Shaping a minibinder against a YqaJ domain protein

The target is a YqaJ viral recombinase domain-containing protein from the sea anemone Nematostella vectensis, and the sequence used here may be just one domain of it.

Target sequence: MLYGIEEEPKAIALYEKCRNATVNESGLWVHADFPYLGASPDGLIFVDGKLDGIVEVKCLKILKTRTVKQLLDAASTELKATINQQCFKISDEKLVLRPTHAHYYQVQLQLLITNANYCDFVLHSGVGDPHIERIRKDERVQGEIIHHCYKIWKTVLVPEYFLMKVPRNLCPVIFNF

The site has a loop side, with Leu28, Val30 and the stretch from Pro35 to Ser40, and a helical side, with Tyr105, Gln106 and Leu109 near His148, Lys151, Ile152 and Val156. The binder is a 63-residue, two-helix protein.

Starting binder: HLSESERKVFEKMAKTVAEFRKKVGELFKESGNEKEAYEKYLKALKGMFDKLNKEFAEFLAKQ

Predicted starting complex, target first:
Amino acid sequence: MLYGIEEEPKAIALYEKCRNATVNESGLWVHADFPYLGASPDGLIFVDGKLDGIVEVKCLKILKTRTVKQLLDAASTELKATINQQCFKISDEKLVLRPTHAHYYQVQLQLLITNANYCDFVLHSGVGDPHIERIRKDERVQGEIIHHCYKIWKTVLVPEYFLMKVPRNLCPVIFNF
Amino acid sequence: HLSESERKVFEKMAKTVAEFRKKVGELFKESGNEKEAYEKYLKALKGMFDKLNKEFAEFLAKQ
């Protein structure tokens, strides 16, 4: 049983309190042009009936008993290990997701698929306030994603390998933008 | 013309889809409850897309 799975509902509730926001459950999103791309954000934020943002929560073990601020203030060896693995960097006294890391590309893929304006990337703390980075669409990365999607899709005609055949008689919840 | 890295990521993603199709086939043979089968199908479908997103994102980060 994973810590993150059990803690995620609590993390969403704390995020809601911290941002004074209402987070809706997400269904599965599939991109209309690239059906091998899907997203299931941890939460959705609507403003005036329109999708405004998505929420992604991470419940890291090092944050079970500490906040990001506490780890930064203490120059924690565990935080240094996370930074040395190049997942995060420190910028303006904040922990930010490195734009060259696969996790950043995963966020950008979700933004492309949902067409949301931002993703609140939430590092949940078991003992305090969450650390939140708002990640907006990155035009360079969006362009890279679209370029490779077209190249791969056009070259191989992949509909036979992706859901085009299997779910035709099943009606999953799919949002097209 | 696909590069070697592009060919490898496509093959990996195609394998992920094939694994999903096999799992779904087994699901429909085993389940006698339509609601339970649908819930398991949705869970498997979400899992497949999470894996595809990870595989594609890892490829993009190496380019």

Every structure and every effect on binding described here is computed, and none is measured. Each step is made on the best design so far, the current lead, and compared with it. The residues we change always belong to the binder, and the partners they touch belong to the target.

We begin with Met13 to Phe, Ala14 to Gly and Phe59 to Ile. The first two have no steady target contact, while Phe59 rests on His148. The predicted effect is negative, and the complex cannot be modelled with confidence. Glycine may loosen the first helix, or isoleucine may suit His148 less well than a flat ring.

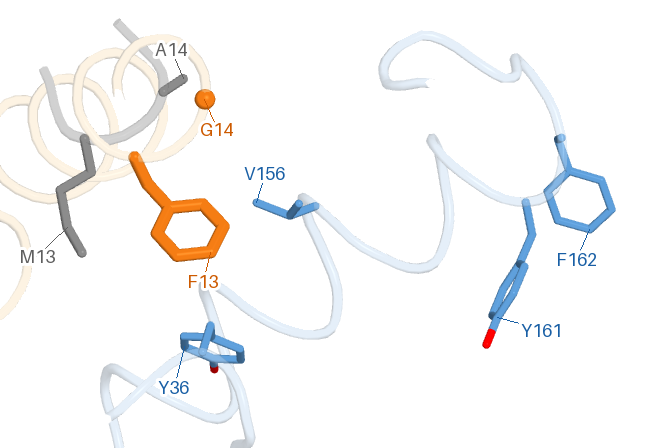
Met13 to Phe and Ala14 to Gly near Tyr36, Val156 and Phe162, with old side chains gray, new ones orange and target residues blue. These views use one predicted model apiece and draw its polar contacts as dashes; the discussion ignores those that don't recur across predictions.

Next come Asn53 to Asp, Ala57 to Pro and Ala61 to Val, all in the second helix. Asn53 hydrogen bonds to the Gly38 backbone, Ala57 touches Tyr105 and Gln106, and Ala61 touches Ala102 and Tyr105. Computed binding goes down, with no reliable placement of the binder. Proline is a natural suspect because it disrupts helices, though it is not tested alone.

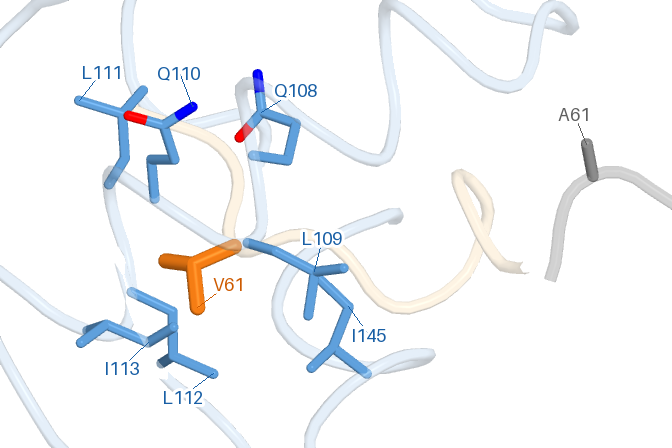
Ala61 to Val, laid onto the lead's pose, with Leu109, Ile113 and Ile145.

Now take Met48 to Gly, Leu52 to Ile and Glu58 to Asp. Met48 has no regular partner, Leu52 lies against Tyr36, and Glu58 grazes Ala102. The set is predicted to impair binding, and the pose becomes uncertain. All three replacements favor a helix less than the originals, which may be the problem.

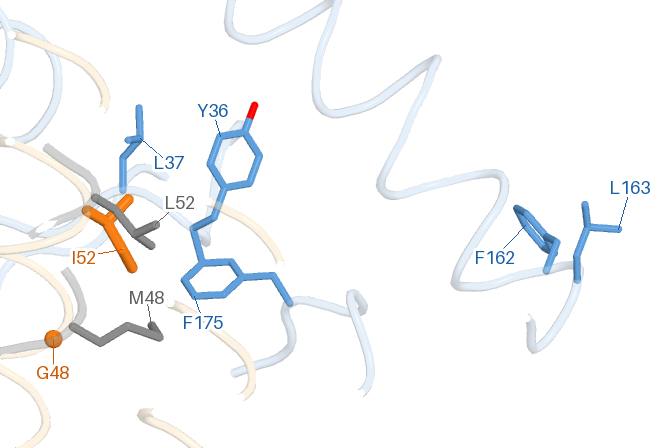
Leu52 to Ile and Met48 to Gly, with Tyr36, Leu37 and Phe162.

The following step is Leu52 to Phe alone, at that same contact with Tyr36. It is predicted to be tolerated, and the lead stays as it is. The ring also leans on Tyr36, so the extra bulk apparently finds room but no new partner.

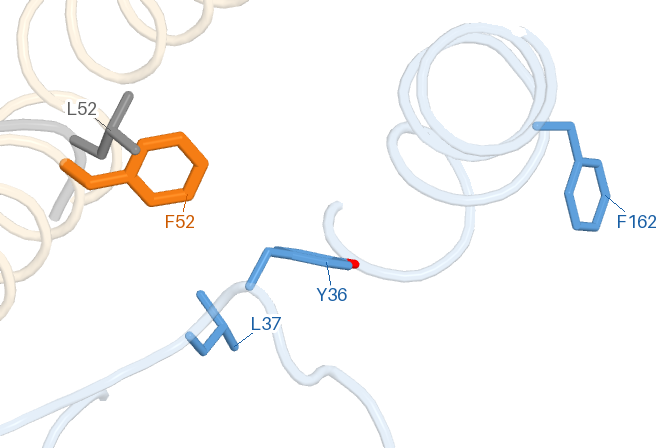
Leu52 to Phe beside Tyr36, Leu37 and Phe162.

Then we try Phe20 to Lys and Ala57 to Lys. Phe20 has no stable contact across the interface, while Ala57 sits against Tyr105 and Gln106. The pair is predicted to be damaging and yields no trustworthy complex. A long, charged chain may not fit where alanine did, or losing Phe20 may disturb the binder's own packing.

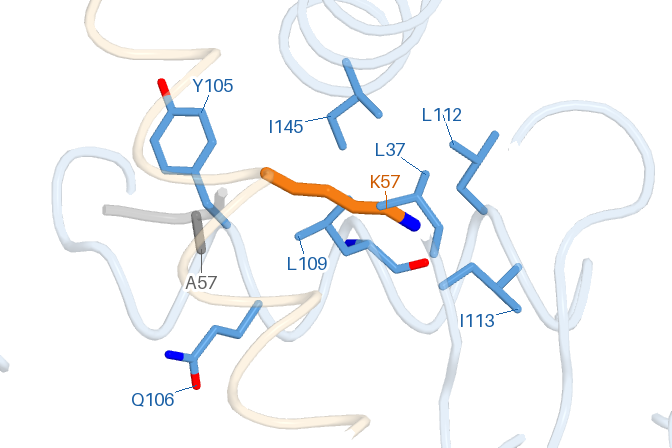
Ala57 to Lys, placed on the lead's pose, near Tyr105, Gln106 and Leu109.

Leu60 to Trp enlarges a side chain that touches both Tyr105 and His148. This is predicted to diminish binding, and the binder has no dependable pose. The likely reason is that the space by those two rings cannot take a tryptophan.

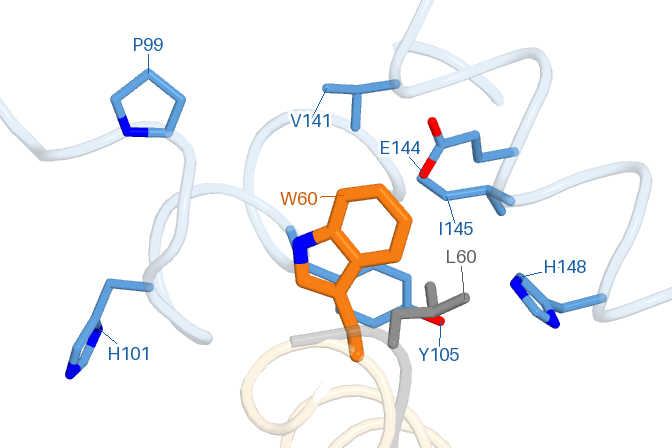
Leu60 to Trp among Tyr105, Glu144, Ile145 and His148.

The next step combines Glu6 to Ala, Phe20 to Ile and Leu45 to Phe. Glu6 forms a salt bridge with Lys151, Phe20 has no steady partner, and Leu45 meets Leu28. Computed binding goes down, and the arrangement of the chains is in doubt. Alanine cannot make the salt bridge, but the other changes may contribute too.

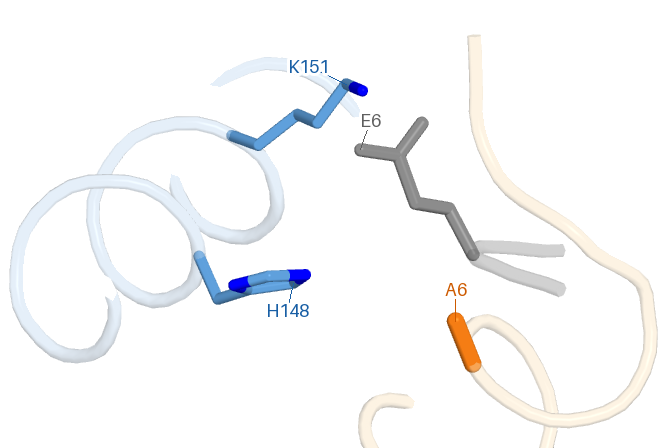
Glu6 to Ala next to His148 and Lys151.

Phe56 to Leu trims a central residue of the second helix, one that touches Leu37, Leu109, His148 and Cys149. The change is predicted to improve binding, and it becomes the lead. Leu56 holds on to just Leu109, but the binder shifts and its Met13 reaches Ile152. Perhaps the ring was propping the surfaces apart: a residue with many neighbors need not be the best fit.

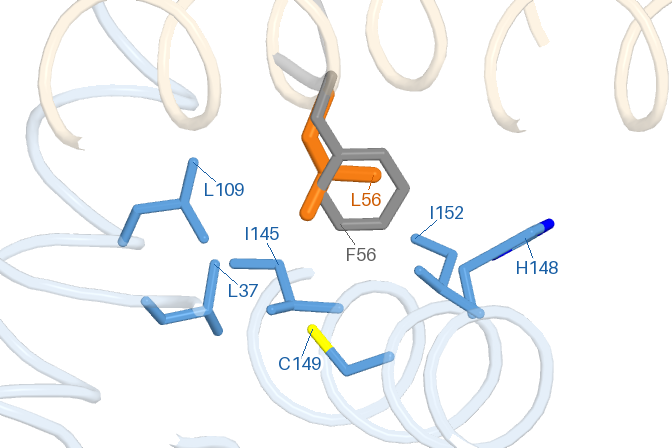
Phe56 to Leu, surrounded by Leu37, Leu109, His148 and Cys149.

With Leu56 in place, we make Asn53 to Met, at the residue that hydrogen bonds to the Gly38 backbone. The predicted effect is positive, and we carry it forward. Met53 packs against Ala39, Gln106, Leu109 and Gln110. The pose moves again, bringing the binder's Tyr38 and Leu42 onto the target's Leu170 and Cys171, while Leu60 leaves Ile145. A flexible, nonpolar chain bridging loop and helix seems worth more here than the hydrogen bond.

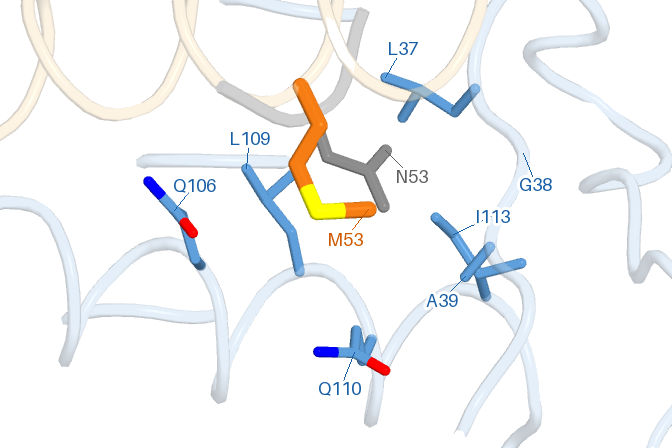
Asn53 to Met, with Gly38, Ala39, Gln106, Leu109 and Gln110.

Now consider Phe10 to Tyr, Phe49 to Leu and Asp50 to Leu. Phe10, in the first helix, lies on Ile152 and Val156. Phe49 covers Leu28, Val30 and Tyr36 through Gly38, and Asp50 has no steady contact. Together they are predicted to boost binding, and all three join the lead.

Tyr10 keeps the old partners, adds Lys151 and hydrogen bonds to His148. Leu49 touches Tyr36 and makes a backbone-to-backbone hydrogen bond with Gly38, while Leu50 covers Ala39 and Ser40. As the binder resettles, Arg21 gains a salt bridge to Glu160, Lys46 trades Ser40 for Leu28, and Leu60 regains Ile145, though Leu42 and Leu45 lose Cys171 and Leu28 respectively. The smaller residue at 49 may let the backbones approach, but no single change can claim the gain.

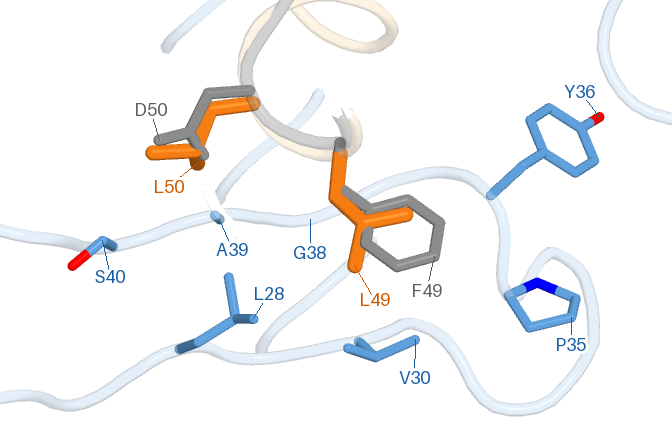
Phe49 to Leu and Asp50 to Leu by Leu28, Tyr36, Gly38 and Ser40, with the old binder laid onto the new pose.

Next are Val17 to Ile and Leu52 to Asn. Val17 only brushes Leu157 and Glu160, and Leu52 still rests on Tyr36. Computed binding holds about level, so neither is kept. Asn52 hydrogen bonds to the Tyr36 backbone and Leu49 spreads onto Leu28, Val30 and Gly38, while Ile17 stays marginal and Arg21 loses Met164. Gains and losses may simply cancel.

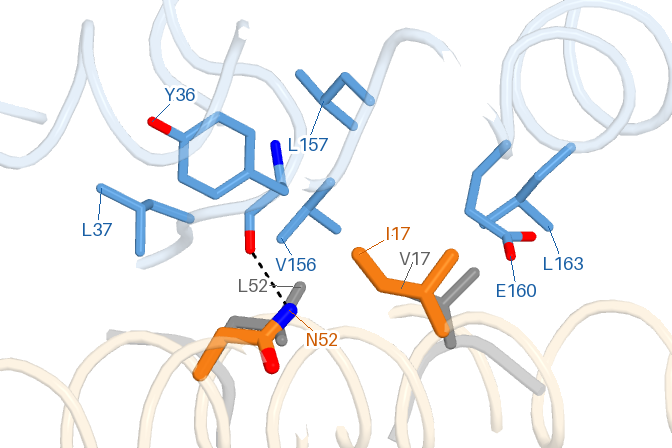
Val17 to Ile and Leu52 to Asn near Tyr36, Val156 and Leu157.

Arg21 to Tyr replaces a first-helix residue that pairs with Glu160 and touches Met164. The predicted effect is neutral, and the arginine stays. Tyr21 lies against Tyr161 and Met164, suggesting that ring packing and a salt bridge are worth about the same at this edge.

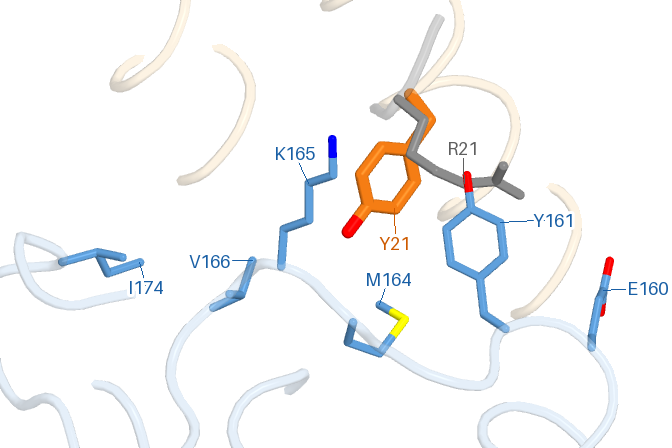
Arg21 to Tyr, with Glu160, Tyr161 and Met164.

We then pair Asn33 to Asp with Leu52 to Asn. Asn33 is in a binder loop with no steady target contact, and Leu52 packs on Tyr36. This is predicted to be advantageous, and both enter the lead. Asn52 again bonds to the Tyr36 backbone, Leu45 regains Leu28, and Leu49 picks up Leu28 and Val30, although the Arg21 salt bridge and Leu60's contact with Ile145 go. Asp33 finds no partner, so the contacts do not explain why this pairing outperforms the one with Ile17.

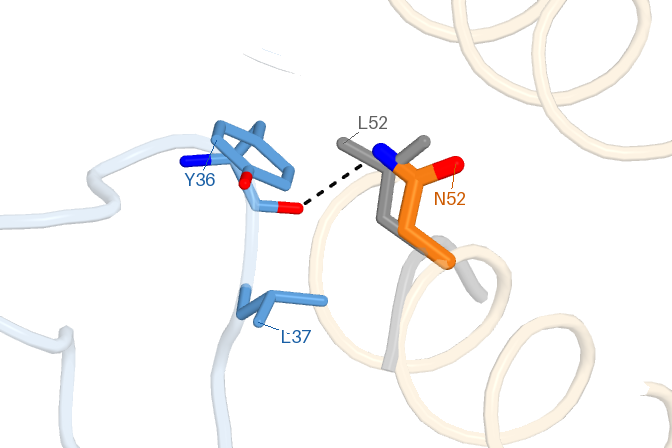
Leu52 to Asn beside Tyr36 and Leu37.

The next changes are Glu6 to Arg, Leu45 to Met and Leu60 to Ala. Glu6 touches His148 and pairs with Lys151, Leu45 meets Leu28, and Leu60 sits against Tyr105 and His148. Computed binding goes down sharply, and no credible pose remains. Arginine would put like charges together, and alanine would leave a gap by the two rings; either or both could matter.

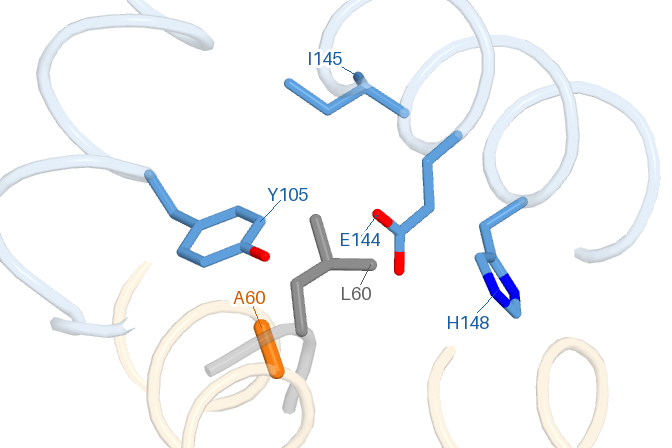
Leu60 to Ala, overlaid on the lead's pose, with Tyr105, Ile145 and His148.

Val17 to Ile and Arg21 to Tyr now come together. In the current lead, Val17 packs on Leu157 and Arg21 has no lasting contact. The combination is predicted to impair binding. Ile17 only skims Tyr36 and Leu157, and Tyr21 finds no partner, although the backbone of the binder's His1 gains a hydrogen bond to Lys151. Both changes appeared in neutral steps earlier, so their effect may depend on the design around them.

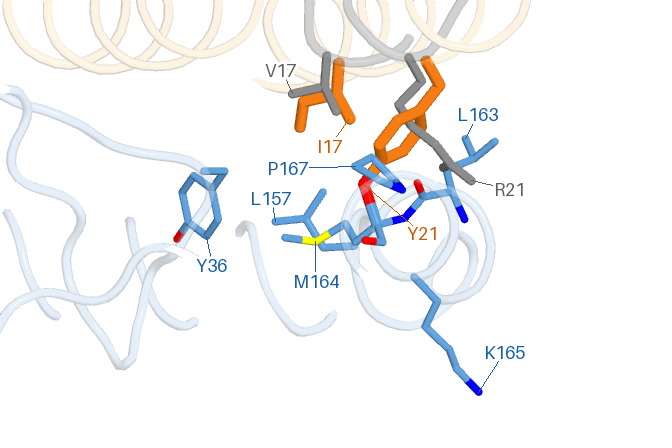
Arg21 to Tyr and Val17 to Ile, with Tyr36, Leu157 and Met164.

Now for Tyr10 to Arg, Met53 to Ala and Glu58 to Asp. Tyr10 bonds to His148 and touches Lys151, Ile152 and Val156, Met53 lies on Gln106 and Leu109, and Glu58 hardly reaches Ala102. The predicted effect is strongly negative, leaving the binder without a convincing position. Removing a well-packed side chain from each helix at once is the probable cause.

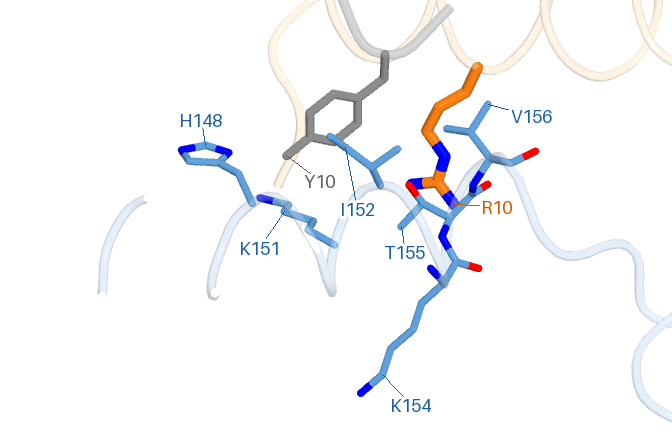
Tyr10 to Arg, set onto the lead's pose, near His148, Lys151, Ile152 and Val156.

Ser3 to Thr alters a residue near the binder's N-terminus that has no steady partner. It is predicted to be tolerated, without displacing the lead. Threonine makes no regular contact either, which fits the lack of effect.

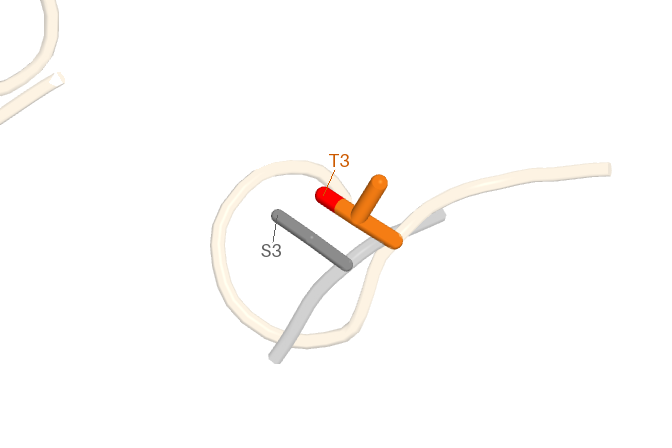
Ser3 to Thr, with no target residue near enough to draw.

We turn to Leu49 to Tyr and Asn52 to Leu. Leu49 covers Leu28, Val30 and Tyr36 through Gly38, with a backbone hydrogen bond to Gly38, and Asn52 bonds to the Tyr36 backbone. The pair is predicted to diminish binding. Tyr49 keeps the packing and bonds to the Pro35 backbone, Leu52 rests on Tyr36, and Met53 gains Gln110. However, both earlier hydrogen bonds vanish, Leu50 leaves Ala39 and Ser40, and Met13 leaves Tyr36. The larger side chains may hold the helix off the loop.

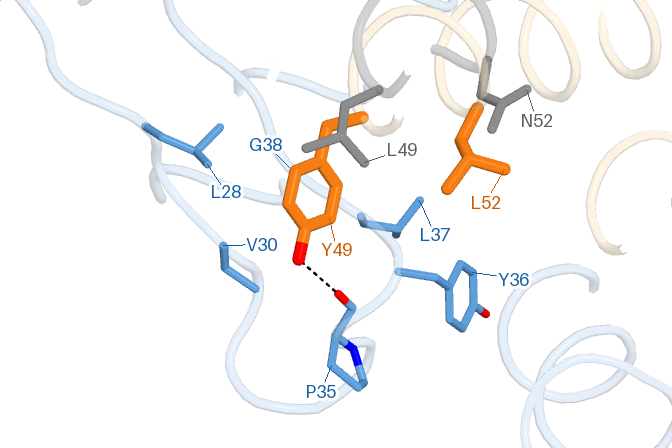
Leu49 to Tyr and Asn52 to Leu against Leu28, Val30 and Pro35 through Gly38.

Then come Tyr10 to Leu and Leu50 to Asn. Tyr10 spans His148, Lys151, Ile152 and Val156, and Leu50 covers Ala39 and Ser40. This step is predicted to be severely damaging. Leu10 reaches only Val156, while Asn50 hydrogen bonds to Ser40, including its backbone. The pose shifts: Leu60 recovers Ile145, but Glu6 loses His148, Met13 loses Ile152 and Leu49 loses its packing on Gly38. The new polar contacts apparently cannot make up for what is lost.

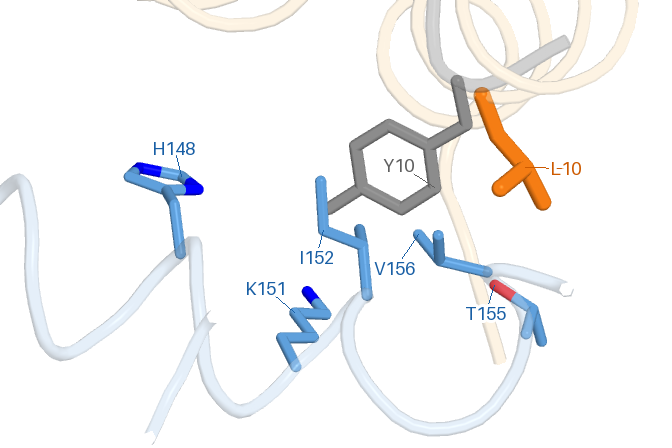
Tyr10 to Leu, with His148, Lys151, Ile152 and Val156.

The best design overall is therefore the lead that gained Asp33 and Asn52, and it also carries Tyr10, Leu49, Leu50, Met53 and Leu56. Its interface is modelled with confidence, and its predicted binding is far better than that of the start.

Final binder: HLSESERKVYEKMAKTVAEFRKKVGELFKESGDEKEAYEKYLKALKGMLLKNMKELAEFLAKQ

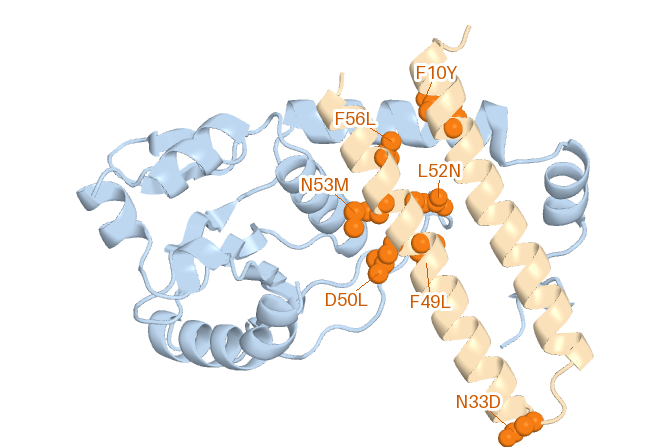
The final complex, with the target pale blue, the binder pale orange and the side chains that differ from the start as orange spheres.

So what does this target want? Along the binder's second helix, the predictions favor medium-sized nonpolar side chains: leucine at 56 against Leu37 and Leu109, methionine at 53 against Gln106 and Leu109, and leucine at 60 against Tyr105 and His148. The first two have the clearest support, since each was introduced alone. At the target's loop, they favor leucines at 49 and 50 and asparagine at 52, with hydrogen bonds to the Gly38 and Tyr36 backbone. On the first helix, they favor tyrosine at 10, reaching from His148 to Val156, and glutamate at 6, facing Lys151. These preferences rest on grouped changes and are less certain.

The predictions argue against phenylalanine at 56 and tryptophan at 60. More tentatively, they discourage a ring at 49, replacing the alanines at 57 and 61, stripping back positions 10, 53 or 60, a positive charge at 6, and glycine or proline within the helices. What they favor overall is a pair of intact helices lying close to the target, with side chains just large enough to fill the space.